The target is exosome complex component Csl4 from Schizosaccharomyces pombe.

Target sequence: MNLVLPGQVVARGAPNGEGTVKRGDYIISTRTGIFDPEKNSVTYPRKVEETAVLPNVGSIVLARVSRINARQATVNISVVDDVCTKDEFQGVIHVQDIRATEKNKVKVQNSFRPGDIVRALVISLGDGSSYFLTTARNDLGVIFAQSSETGEQMFPVDYQHMQTKSGYTEMRKCAKPILDE

Starting binder sequence: MYKEELDEILEEFKSGKIPLMMLIAKSFELARKAIRDSDDKSEENWPRISLYVYLKIIDAVLEQ

This is the structural model for those sequences.
Amino acid sequence: MNLVLPGQVVARGAPNGEGTVKRGDYIISTRTGIFDPEKNSVTYPRKVEETAVLPNVGSIVLARVSRINARQATVNISVVDDVCTKDEFQGVIHVQDIRATEKNKVKVQNSFRPGDIVRALVISLGDGSSYFLTTARNDLGVIFAQSSETGEQMFPVDYQHMQTKSGYTEMRKCAKPILDE
Amino acid sequence: MYKEELDEILEEFKSGKIPLMMLIAKSFELARKAIRDSDDKSEENWPRISLYVYLKIIDAVLEQ
Repeated sequence: MNLVLPGQVVARGAPNGEGTVKRGDYIISTRTGIFDPEKNSVTYPRKVEETAVLPNVGSIVLARVSRINARQATVNISVVDDVCTKDEFQGVIHVQDIRATEKNKVKVQNSFRPGDIVRALVISLGDGSSYFLTTARNDLGVIFAQSSETGEQMFPVDYQHMQTKSGYTEMRKCAKPILDE
Repeated sequence: MYKEELDEILEEFKSGKIPLMMLIAKSFELARKAIRDSDDKSEENWPRISLYVYLKIIDAVLEQ
């Protein structure tokens, strides 16, 4: 993004556009936004900035995994019900909430890794510091990840494996893009 | 039809109108629609559709 700030000089000797004013020979930004030098305009994606949605029980969220341990994954929520939030919210996926079946075989480190993007459902407003989330549904889980070994982007090949283009495979709890009924 | 919708979402990302997380969110929902509407209901089909969408996302990110 080529961001400019309010009061920043962005051009000279030309008519101003949206989001700028002319002060003498200078064109000055009146807002924070992306400068377009062909139009001398400063615009910002309003849809992203206008949304102040909070997670609620039953919300579908997207979050980035920040850390894991044997009992849980901690995540930072930034999309709620397909709307990008202004602030990030902390969430926790407890090991028993990762899969609906075979819970005794679930390991957090085989499901999530730091940096993964996870689709999850809010099941509780939590303990005042973190929302409690579940991925115990086939369409919830990791949707975007880089290999922890090679750094390459991975794609899902089944419900518990992701693979790089080079063929390197890692375990993740993958989000399947359908709902089973 | 879904390829055209995906191209529109990718263009929003490339132009800076939406952040990466919204690109991923919108693209995942599009993949769900494509899989739902597909004649091929096999367990091999959803990874194939997901791969197509995922590679388009990677290309768009690399163009930034």

Every structure and every effect on binding described here comes from computation rather than experiment.

## Design 1

What happens when the starting binder takes I24→L in helix 2, along with S50→N and L55→E in helix 3?

Result: The combination is predicted to be strongly beneficial and becomes the best design so far. L24 still lies against target I117 and F144 but leaves I143. N50 settles against target P177, which serine only grazed. Position 55 gives up its contact with target K165, which now forms a salt bridge with binder D59. A more acidic surface plausibly suits that lysine, though no single edit can be credited.

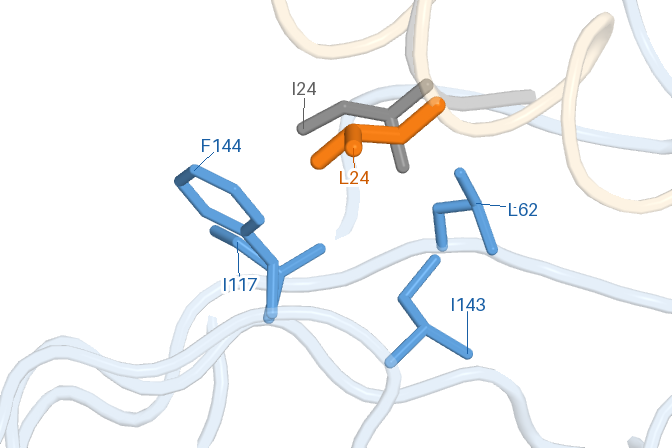
I24→L near target L62, I117, I143 and F144, with the old side chain gray, the new one orange and target residues blue. Each close-up shows one of several predicted models, with close polar atoms joined by dashes; the description keeps to bonds found in a majority of the models.

## Design 2

How does an aromatic ring, L24→F, fare at the same helix 2 site?

Result: The edit is predicted to be deleterious, so L24 stays. Phenylalanine meets the same target residues, I117 and F144, while the salt bridge from binder D59 to target K165 disappears. The larger side chain may shift the binder without finding a new partner.

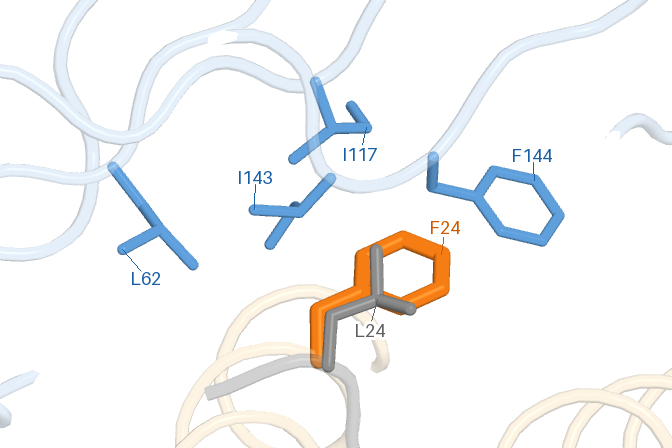
L24→F among target L62, I117, I143 and F144.

## Design 3

What comes of pairing W46→Y and L62→N in the binder's helix 3?

Result: Predicted to be deleterious, the pair is dropped. Y46 hydrogen-bonds to target K176 and keeps I178, but loses tryptophan's contact with P177. Binder E43 also loses its salt bridge to target K176. N62 merely brushes target Q153, so the smaller ring at 46 is the likelier cause, though it is not tested alone.

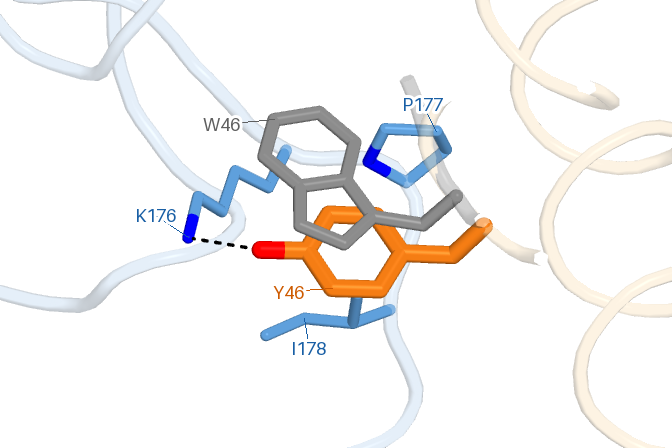
W46→Y beside target K176, P177 and I178.

## Design 4

What is the effect of reversing a charge in helix 2 with E29→K?

Result: The reversal is predicted to be beneficial and is carried forward. E29 paired with target R119 but sat close to the negatively charged target D82. K29 rests against D82 and forms a salt bridge with it. Turning that repulsion into attraction appears to outweigh losing the arginine.

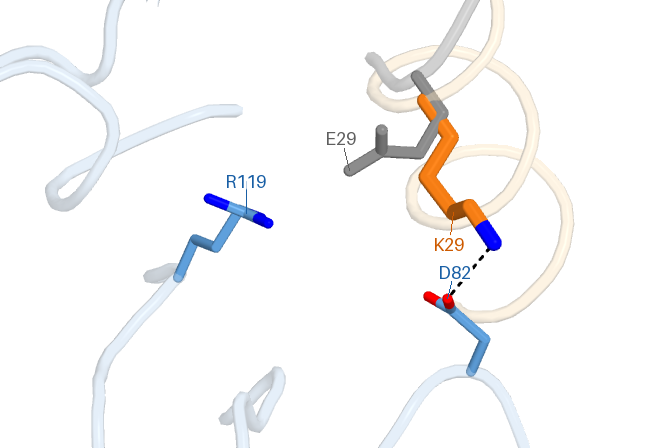
E29→K with target D82 and R119.

## Design 5

How does L51→K in helix 3 compare with the best design so far?

Result: Lysine is predicted to be beneficial, and it is kept. Both side chains lie against target F155, as lysine's long hydrocarbon stem allows. Elsewhere, binder E43 regains its salt bridge with target K176 and binder W46 reaches target V157, while binder Y54 loses target I143. The gain may come from this readjustment, since the local contact does not explain it.

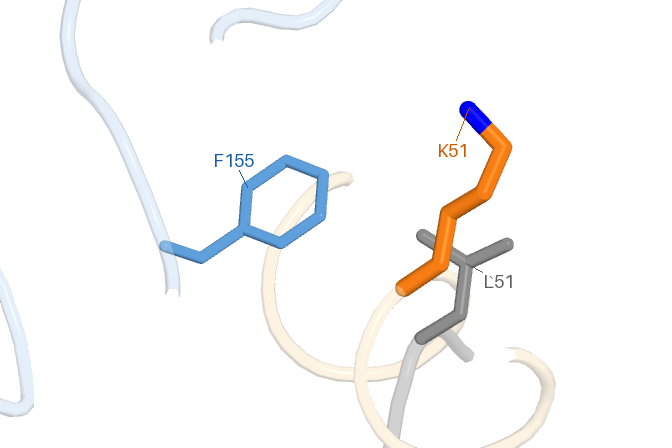
L51→K next to target F155.

## Design 6

What follows from combining L24→W in helix 2 with K51→V and I58→Q in helix 3?

Result: Together they are predicted to be strongly deleterious, and none is retained. W24 keeps target F144 but loses I117, and V51 still touches target F155. Where I58 reached target F144, Q153, F155 and K165, glutamine holds only Q153. Poorer hydrophobic packing from both helices is a likely cause, but the individual effects cannot be separated.

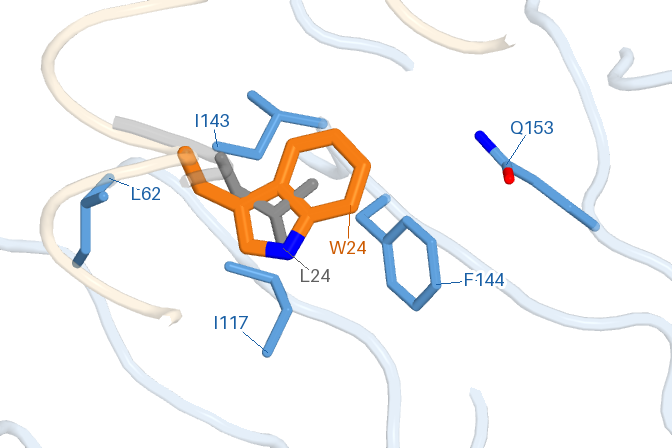
L24→W amid target L62, I117, I143, F144 and Q153.

## Design 7

Binder position 51 faces target F155, so what does K51→F do?

Result: It is predicted to be deleterious, leaving K51 in place. The ring touches target F155 as lysine did, but the contacts that arrived with lysine vanish, including the salt bridge from binder E43 to target K176. With both leucine and phenylalanine trailing lysine, this site seems to prefer a flexible chain with a charged tip.

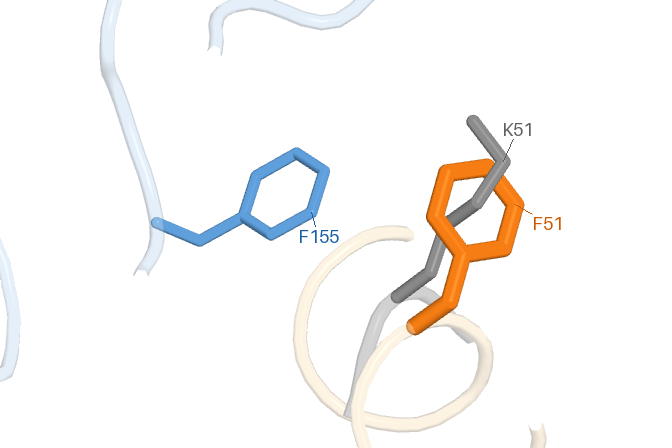
K51→F next to target F155.

## Design 8

How does the binder respond to M22→W and R32→L in helix 2, plus Y54→L in helix 3?

Result: This set is predicted to be deleterious and is discarded. W22 trades target V79 and D82 for L3 and V48. L32 cannot make arginine's salt bridge to target D139, and L54 keeps target F155 but loses F144. Any of these changes could contribute.

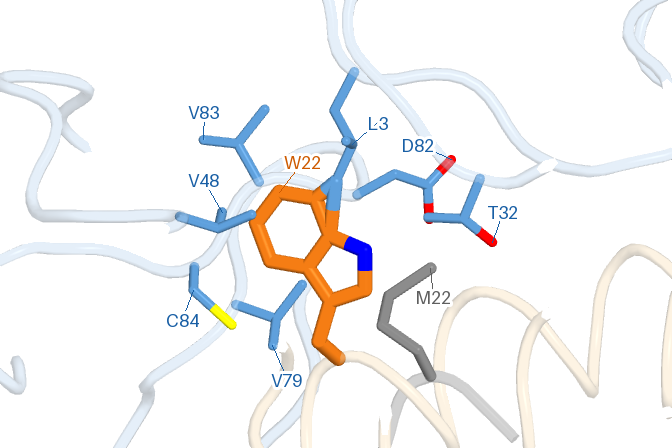
M22→W with target L3, V48, V79, D82, V83 and C84.

## Design 9

What if the binder's L62→N is paired with another helix 3 edit, P47→K?

Result: The pair is predicted to be slightly beneficial and joins the best design so far. K47 has no lasting target contact, whereas proline grazed target V157, and N62 only skims target Q153. These contacts explain little, although binder L20 now meets target I117 and F144, and binder L24 reaches target I143. The outcome fits the idea that W46→Y caused the setback in design 3.

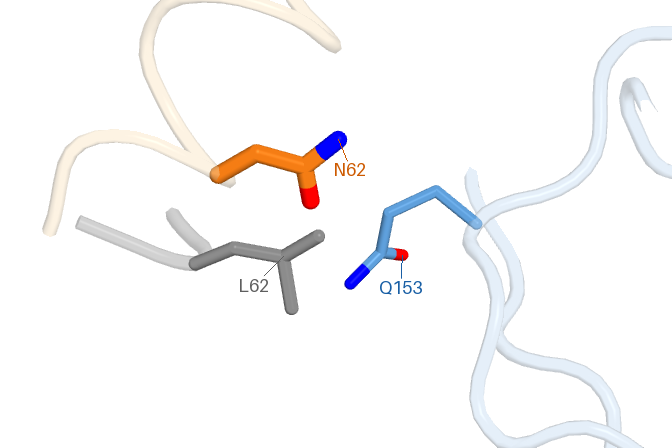
Binder L62→N near target Q153.

## Design 10

What does a smaller side chain in helix 2, F28→L, bring?

Result: The edit is predicted to be slightly beneficial and is adopted. L28 keeps target I143 but releases P177 and I178. Binder I35 and W46 pick up target P177, and binder K29 regains its salt bridge with target D82. Removing the ring may let these neighbors sit more comfortably.

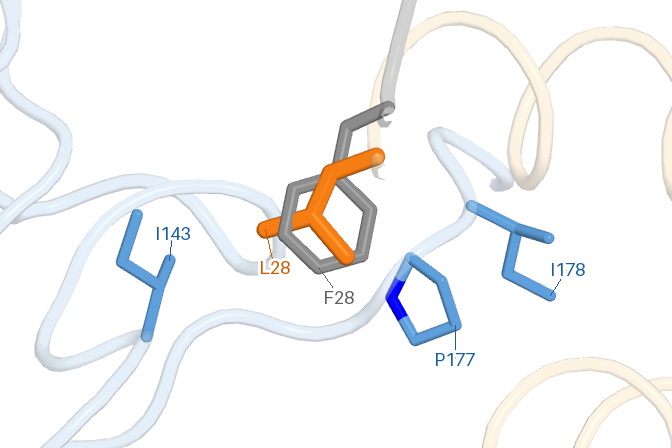
F28→L beside target I143, P177 and I178.

## Design 11

One turn further along helix 2, what is the effect of A31→M?

Result: Methionine is predicted to be beneficial, so it is carried forward. Alanine made no consistent contact, whereas M31 reaches target P177. Binder V61 also gains target F144. The long nonpolar side chain may fill space that the ring at position 28 vacated.

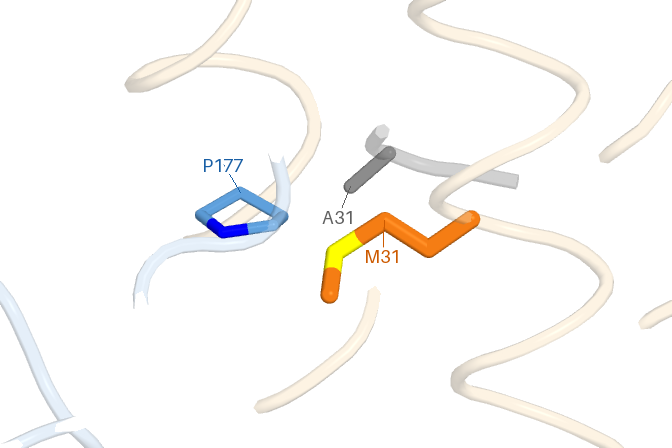
A31→M near target P177.

## Design 12

How does L20→F, early in helix 2, compare?

Result: The swap is predicted to be neutral, and L20 remains. Either residue lies against target F144. Changes elsewhere may cancel out: binder N62 gains a hydrogen bond to target Q153, for example, while binder I57 loses target F144.

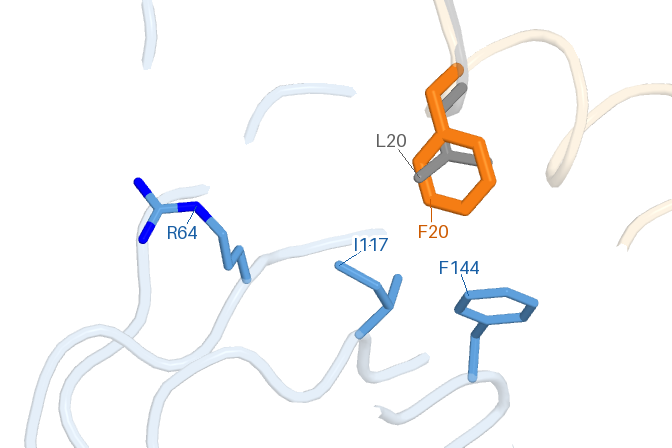
L20→F with target R64, I117 and F144.

## Design 13

What happens with a branched side chain in helix 2, M22→I?

Result: This edit is predicted to be neutral, so the best design so far keeps M22. Isoleucine holds target C84 but not V79, suggesting that the V79 contact is dispensable.

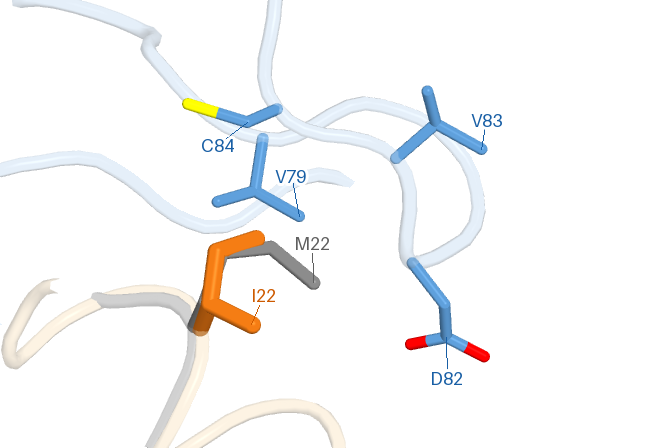
M22→I alongside target V79, D82, V83 and C84.

## Design 14

What do M21→N and M22→Y in helix 2 do together with D59→Q in helix 3?

Result: The three are predicted to be strongly deleterious and are rejected. N21 hydrogen-bonds to target S78 and keeps I117, but loses methionine's contacts with target L62 and A63. Y22 moves from target V79 to V83 while retaining C84, and Q59 forfeits the salt bridge to target K165. The lost nonpolar packing and charge pair probably outweigh the new hydrogen bond, though no edit is isolated.

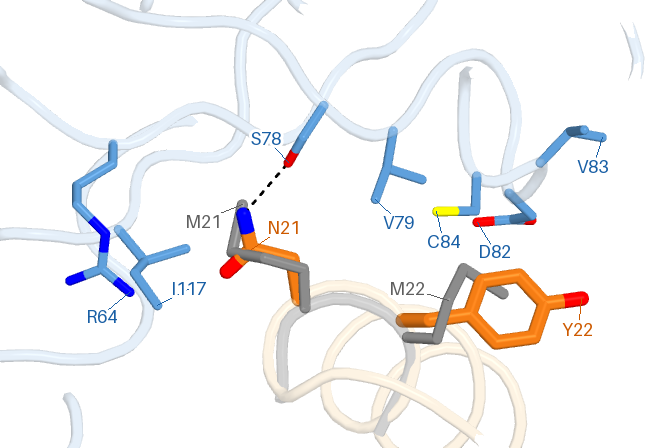
M21→N and M22→Y near target S78, V79, V83, C84 and I117.

## What the predictions favor

The best overall is design 11, predicted to bind far better than the start. It carries I24→L, F28→L, E29→K, A31→M, P47→K, S50→N, L51→K, L55→E and L62→N.

Final binder sequence: MYKEELDEILEEFKSGKIPLMMLLAKSLKLMRKAIRDSDDKSEENWKRINKYVYEKIIDAVNEQ

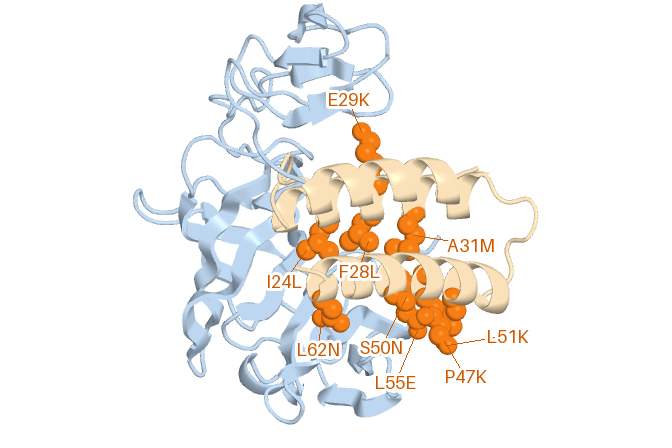
The final complex, with the target pale blue, the binder pale orange and side chains that differ from the start as orange spheres.

The predictions favor a largely nonpolar face against the target's strands. Binder M21 covers target L62, A63 and I117, while binder L24, L28, Y54 and I58 together cover target I143, F144 and F155. Leucine does better than phenylalanine at 24, and slightly better at 28. Position 20 tolerates phenylalanine, and position 22 isoleucine. Around target P177, the favored arrangement has a long nonpolar side chain at binder position 31 and retains tryptophan at 46.

Among charged residues, the predictions favor lysine at binder position 29, near target D82, and at 51, against target F155. The best design also keeps binder D59 paired with target K165. They argue against aromatic rings at binder positions 24 and 51 and an acid at 29. Polar replacements at 21 and 58 and smaller side chains at 46 and 54 also look unfavorable, although that evidence comes only from combined edits.